Seventeen? No.

A helical minibinder for the regulatory protein MerR

The starting design was a minibinder of 73 residues, modelled with its first and third helices lying against a helix near the N terminus of its target, the regulatory protein MerR from Enterococcus hirae. All the structures and binding outcomes described here were computed rather than measured.

The target sequence: MTHKKKIELLIERVQLIEEAESIDYQEVLLVQQPKRLILKASTVATDEQIDFSLKELHKKYEPLLSTNNQNLFGSIIHLEEDPFTYQVFYFCPDLTIKNEDAEILPAGNYLSYSFKGDYEQRKKGIATIMNYLTTHSLHRASPFYESYLIDFHETNKPEEYVTRLEILVES

The starting binder: SEEEQAMLRLYARLMIQIIDETRRDFGDAPGYDAPRLASIKRGATAVLQGGTRAVVRELLRRLREALERLAAH

Predicted starting complex, target first:
């Protein structure tokens, strides 16, 4: 990894902190997103396995991480499972990547809800978004995605985590 | 509030970690601005004893700019 690339990764860490500082926590926002490429894990994780699965994903995509200037990870939440299962992924900035685990998150309008604390707090966020859909007569068009703005990479205290939930809504 | 101060202290700690990592890895590199990064670190350290969102936001902005200048070299 070049000196310039290492510095660009530090800049991205600062930008993620800037983003976390600017969030209106526990408020549902309607946000327009561009097309985004994710590179998914091959397997699913339980809630307690998310951090381990993220570490394994880092190893899997290390060459891309060292050449890209983005370091944002997330998961697809499989709400149909009990308990929920999670497929972790890497937001890859290079839209040209061809990979069997690649998926395009469509451009469009997303509901966004951000929360502080451990991952148990996500259930409140999911319920809040679902209530918002009902009260505003909106229909979801994707699974729930979560993005890890501050996680085990930055802190060893789960109560300090910052996580964003998103879903695509039908236009 | 106590929750707001806890989050501001977290952001300050993260800035300090980034500054220390930058010095370790790039302290001898062209474009490394030792006085500016030391000043930002002093500001972040002060936030650990109490700060505001405005102060933290400004420190983050200054840190990003210092790193952008380093990257441009």

The target helix offered a nonpolar stripe of Ile7, Leu10, Ile11, Val14 and Ile17, which the binder covered mostly with leucines, an isoleucine and aromatic rings. Arginines on the binder's third helix paired with target Glu18 and Glu21, while its first helix reached across to the region from target Ile150 to Glu160. Each step made one or two substitutions in the running best and was compared with it.

The first step was L10I/F26Y. Binder Leu10 had rested on target Ile150 and Glu160, and binder Phe26 on target His3, Lys6, Ile7 and Leu10. The pair ranked worse and was dropped. The isoleucine kept only Glu160. The tyrosine hydrogen-bonded to the backbone of target Ile7 but lost His3 and Leu10, and binder Leu67 picked up a contact with Ile7. Poorer packing may have outweighed the new bond, though either substitution could have been responsible.

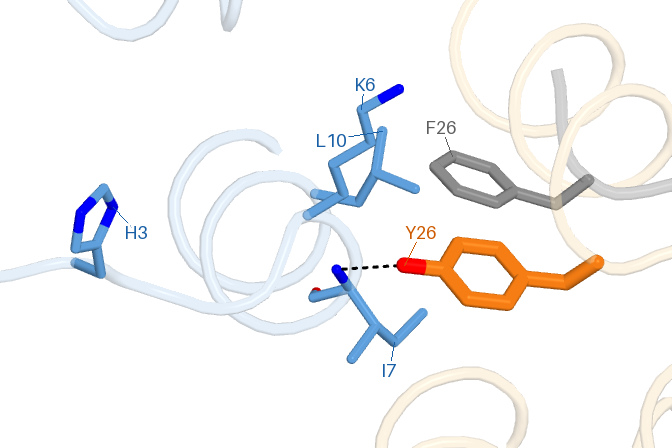
F26Y beside target His3, Lys6, Ile7 and Leu10, with the old side chain in gray, the new one in orange and the target's residues in blue. Here and below, any dashes link polar atoms that lie close in one sampled model; the discussion ignores those that don't recur across predictions.

Next came R53K, on the third helix, where the arginine formed a salt bridge with target Glu21 and a hydrogen bond to its backbone. Computed binding held about level, and the arginine stayed. The lysine only grazed Glu21, which suggests those bonds were dispensable, perhaps because binder Arg57 also paired with that glutamate.

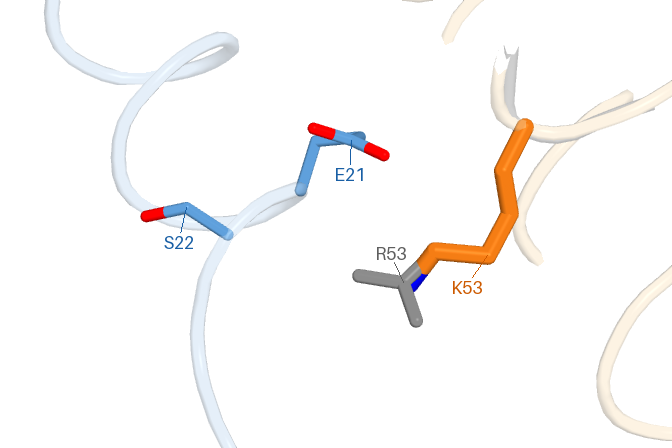
R53K near target Glu21 and Ser22.

D20R reversed the charge of a first-helix aspartate that had no lasting contact with the target. The ranking was essentially unchanged, so it was not kept. The arginine found no partner either.

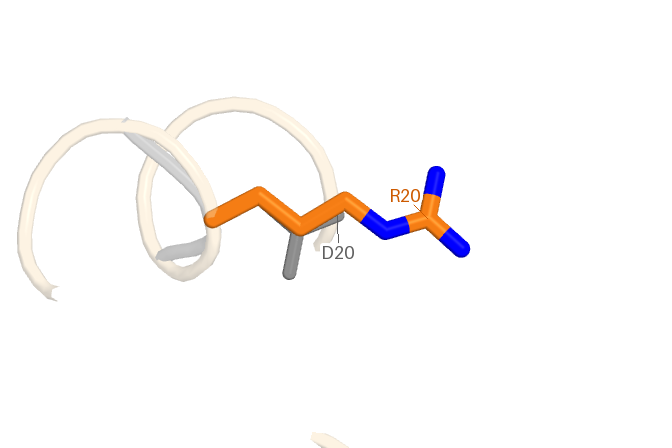
D20R, with no target residue close enough to show.

D20E lengthened that same unengaged aspartate while preserving its charge. This too ranked about the same and was set aside. The glutamate also stayed clear of the target, so position 20 seemed indifferent to the sign of its charge.

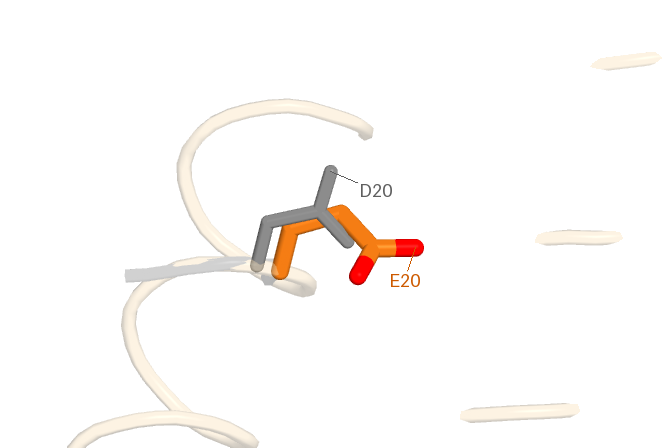
D20E, with no target residue within drawing range.

R53Y put an aromatic ring in place of the arginine bonded to target Glu21. Computed binding hardly moved, and the running best stood. The tyrosine lay against Glu21 without the salt bridge, further evidence that a positive charge was optional here.

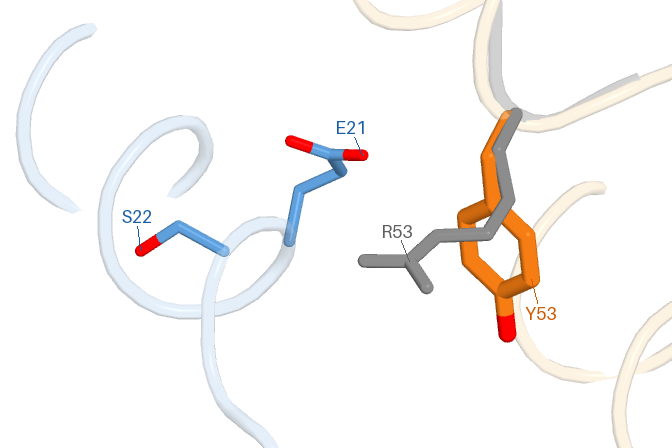
R53Y alongside target Glu21 and Ser22.

In the following step, I18Q replaced a first-helix isoleucine that leaned on target Arg13 and Val14. The variant ranked about level and was not adopted. The glutamine kept Val14, left Arg13, and both touched target Leu10 and hydrogen-bonded to its backbone. That bond may have offset the cost of placing a polar group on the nonpolar stripe.

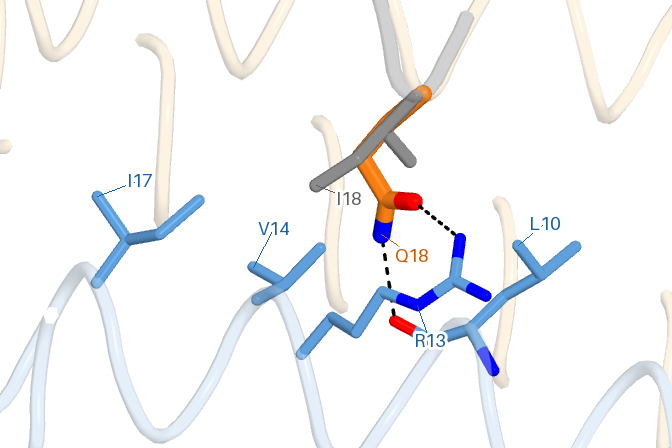
I18Q among target Leu10, Arg13, Val14 and Ile17.

L14P/L63I altered both contacting helices. Binder Leu14 had sat against target Ile17 and Glu154, and binder Leu63 against target Val14. Computed binding went down sharply, and the pair was discarded. The isoleucine still met Val14, while the proline kept Ile17 but lost Glu154. Proline lacks the backbone NH that a helix uses for hydrogen bonding, making it the likelier cause, although it was not tested alone.

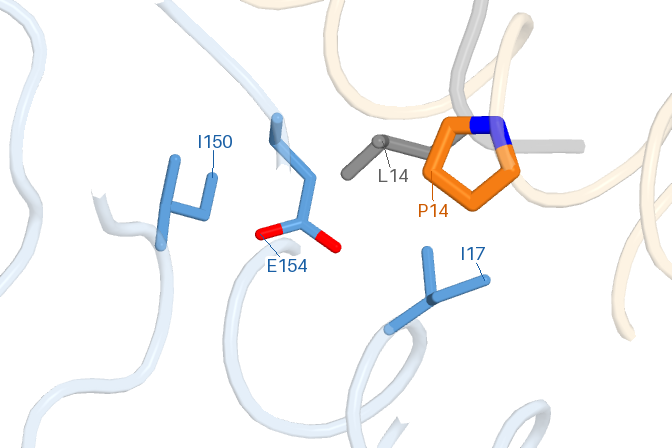
L14P with target Ile17, Ile150 and Glu154.

Then came E3W/R64E. Binder Glu3 had only brushed target Lys116, whereas binder Arg64 lay against target Glu18 and formed a salt bridge with it. This design ranked far worse and was rejected. The complex could no longer be modelled with confidence, so its contacts were unknown. A glutamate facing Glu18 would be expected to repel it, but the bulky tryptophan may also have contributed.

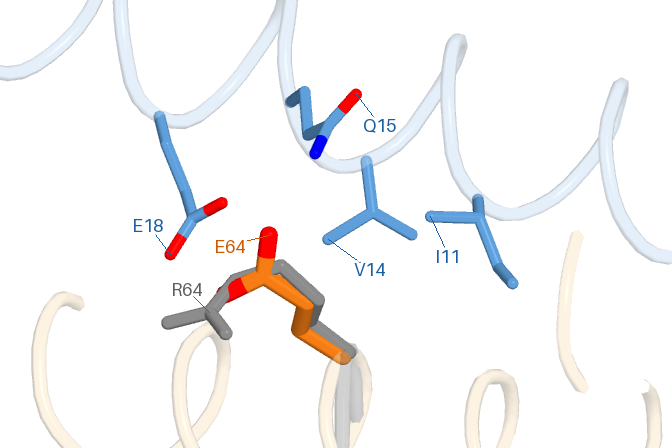
R64E with target Ile11, Val14, Gln15 and Glu18, the variant superimposed on the earlier design's pose.

L67M changed a third-helix leucine that covered target Leu10 and Ile11. There was no real change in computed binding, and leucine was retained. Methionine covered the same residues, so a flexible nonpolar side chain of similar size apparently served equally well.

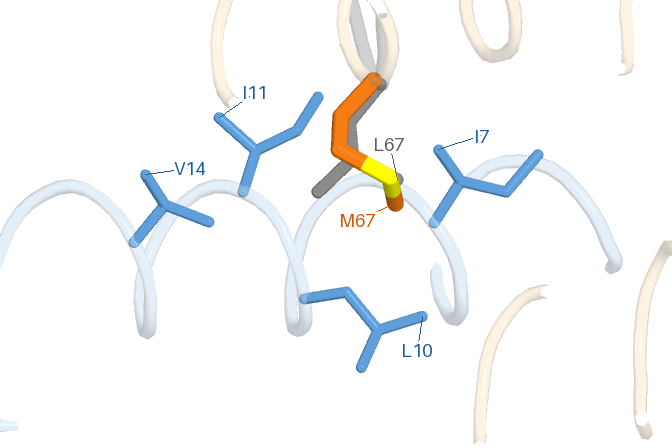
L67M facing target Ile7, Leu10, Ile11 and Val14.

K41Y/T52S involved a lysine in the binder's second helix and a threonine in the loop before the third, neither in steady contact with the target. The pair ranked better and became the running best. Neither new residue engaged the target, so the contacts did not explain the gain. An effect on the binder's own fold was possible, and the credit could not be divided.

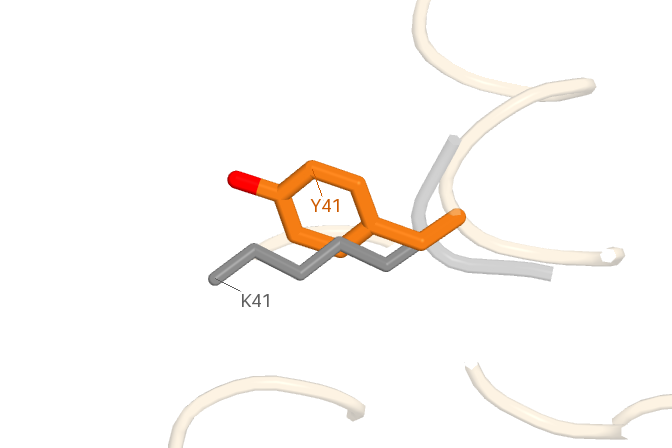
K41Y, with no target residue near enough to appear.

On that new background, Q17R replaced a first-helix glutamine that made only glancing contact with target Arg13 and Glu154. Computed binding went up, and the substitution was carried forward. The arginine hydrogen-bonded to the backbone of target His153 and Glu154. Its long side chain and hydrogen-bond donors suit the exposed carbonyls of a loop, and this probably outweighed its closeness to the positive charge of target Arg13.

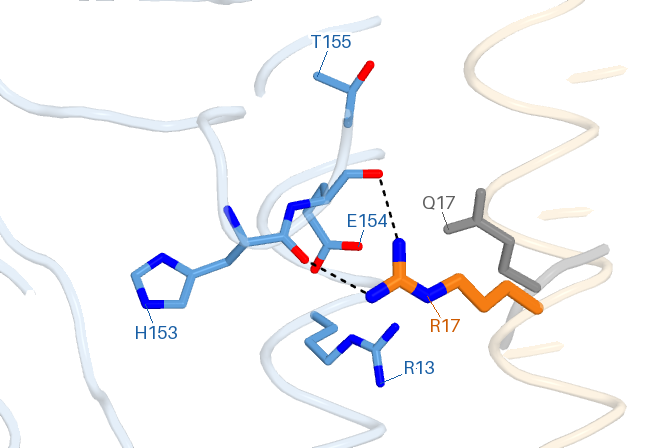
Q17R with target Arg13, His153, Glu154 and Thr155.

L14H/R53H placed histidines where the binder's leucine touched target Ile17 and Glu154 and its arginine bonded to target Glu21. The result ranked much worse, and neither was kept. His14 stayed on Ile17 and hydrogen-bonded to Glu154, but binder Arg17 lost its bond to the Glu154 backbone. His53 touched and hydrogen-bonded to Glu21. Since position 53 had tolerated lysine and tyrosine, suspicion fell on position 14, where a polar ring may have fitted poorly and disturbed its neighbour.

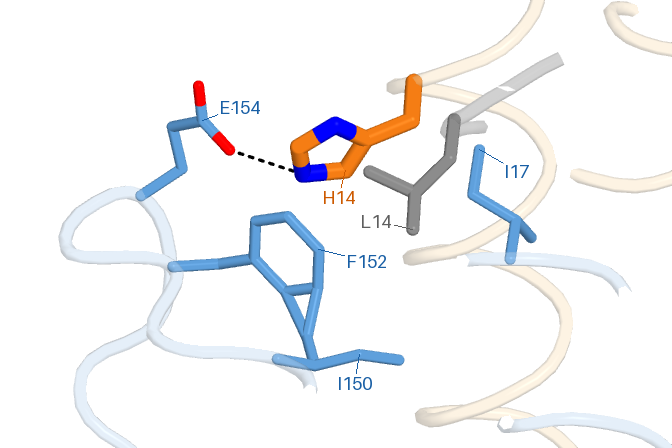
L14H beside target Ile17, Ile150, Phe152 and Glu154.

R64Y replaced the arginine that by now touched target Gln15 as well as pairing with Glu18. Computed binding stayed roughly where it was, and so did the running best. The tyrosine gave up Glu18 and settled on target Ile11 and Gln15. Elsewhere, binder Arg17 gained a salt bridge with target Glu154, and binder Tyr11 lost touch with target Ile150. The Glu18 bridge therefore looked replaceable, and its loss alone was unlikely to explain the drop with E3W/R64E.

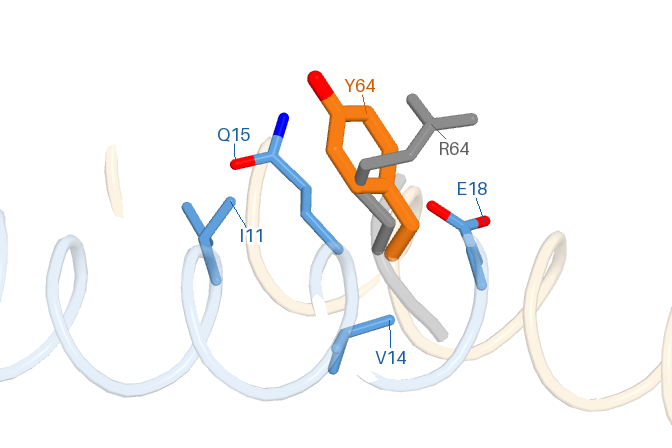
R64Y with target Ile11, Val14, Gln15 and Glu18.

Y11D exchanged a first-helix tyrosine that spread across target Ile17, Ala20, Glu21 and Ile150. Computed binding went down steeply, so the tyrosine remained. The aspartate packed only against Ile17 and brought its negative charge near target Glu21, while binder Arg57 stopped packing on that glutamate. Lost surface coverage and charge repulsion probably both mattered, and this single substitution tied the drop to position 11.

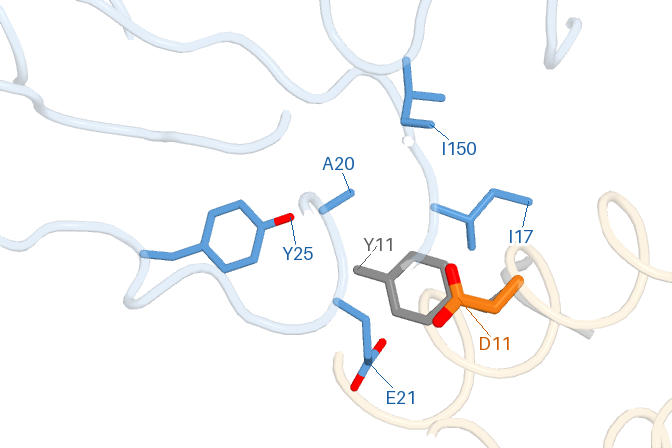
Y11D among target Ile17, Ala20, Glu21, Tyr25 and Ile150.

L10F/F26L swapped a leucine and a phenylalanine. In the running best, binder Leu10 touched target Glu160, and binder Phe26 covered target His3, Lys6, Ile7 and Leu10. The swap ranked far worse and was abandoned. Phe10 reached target Ile150, Thr155 and Glu160, but binder Tyr11 lost Ile150, and the smaller Leu26 held only His3 and Ile7. Crowding at position 10, thinner coverage at position 26, or both could have accounted for the result.

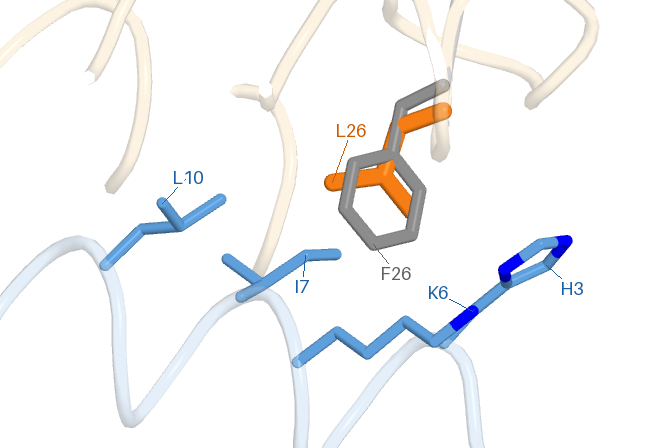
F26L near target His3, Lys6, Ile7 and Leu10.

M7E changed a methionine early in the first helix that rested against target Lys116. This design ranked better and took over as the running best. The glutamate formed a salt bridge with the lysine, and that charge pairing was the likely source of the gain. Binder Arg53 also began to pack on target Glu21. Binder Tyr11 lost Ile150 here too, so that particular contact appeared not to be essential.

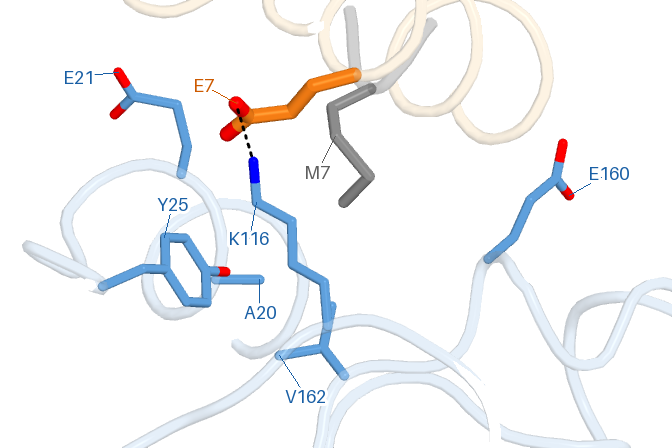
M7E with target Ala20, Glu21, Tyr25, Lys116, Glu160 and Val162.

L10M/R13T changed two binder residues that met target Glu160, the leucine by packing and the arginine by a salt bridge, although the arginine also lay near the like charge of target Lys157. Computed binding went down a long way, and the pair was left behind. Methionine still touched Glu160, but threonine made no lasting contact. Losing the salt bridge was a plausible cause, as was threonine's weaker preference for helices. However, every pair that changed Leu10 had ranked worse, so the methionine could not be cleared.

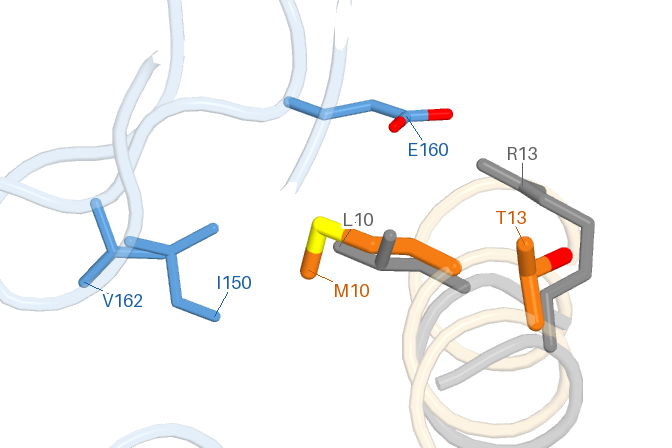
L10M/R13T with target Ile150, Glu160 and Val162.

The best design overall thus carried M7E/Q17R/K41Y/T52S. It ranked far better than the starting design, and its interface was predicted with confidence.

The final binder: SEEEQAELRLYARLMIRIIDETRRDFGDAPGYDAPRLASIYRGATAVLQGGSRAVVRELLRRLREALERLAAH

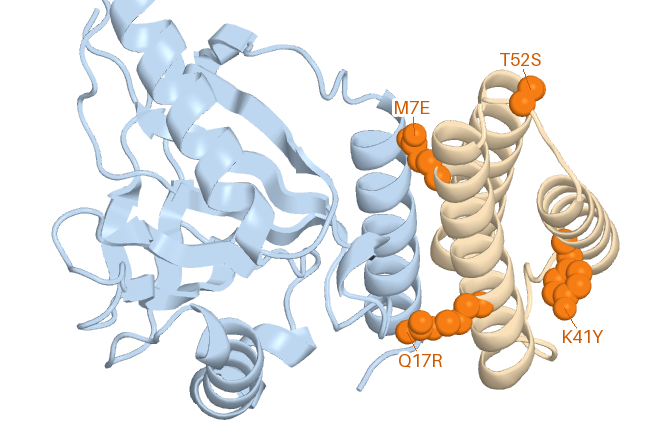
The whole final complex, with the target in pale blue, the binder in pale orange and the side chains that differ from the start as orange spheres.

For this target, the predictions favored nonpolar coverage of the helix from Ile7 to Ile17, with polar partners around its edges. Binder Tyr11 had the clearest support, as a large ring over target Ile17, Ala20 and Glu21. Leu14 on target Ile17, Phe26 near the target's N terminus, and Leu10 and Arg13 at target Glu160 also looked worth keeping, though they were changed only in pairs. Binder Leu60, Leu63, Leu67, Leu70 and Ala71 completed the nonpolar face, and methionine was an acceptable alternative at position 67.

At the edges, computed binding benefited from a glutamate at binder position 7 opposite target Lys116, and an arginine at position 17 reaching the target backbone around Glu154. Tyr41 and Ser52 helped as a pair, for reasons the interface did not reveal. There was latitude at binder positions 18, 20, 53 and 64, where the single substitutions tried made little difference.

The predictions argued against a small acidic residue at binder position 11 and, less certainly, against glutamate at position 64, both of which would face target glutamates. They also discouraged proline or histidine at position 14 and removing the arginine that paired with target Glu160, with the caution that each of those came with a second substitution.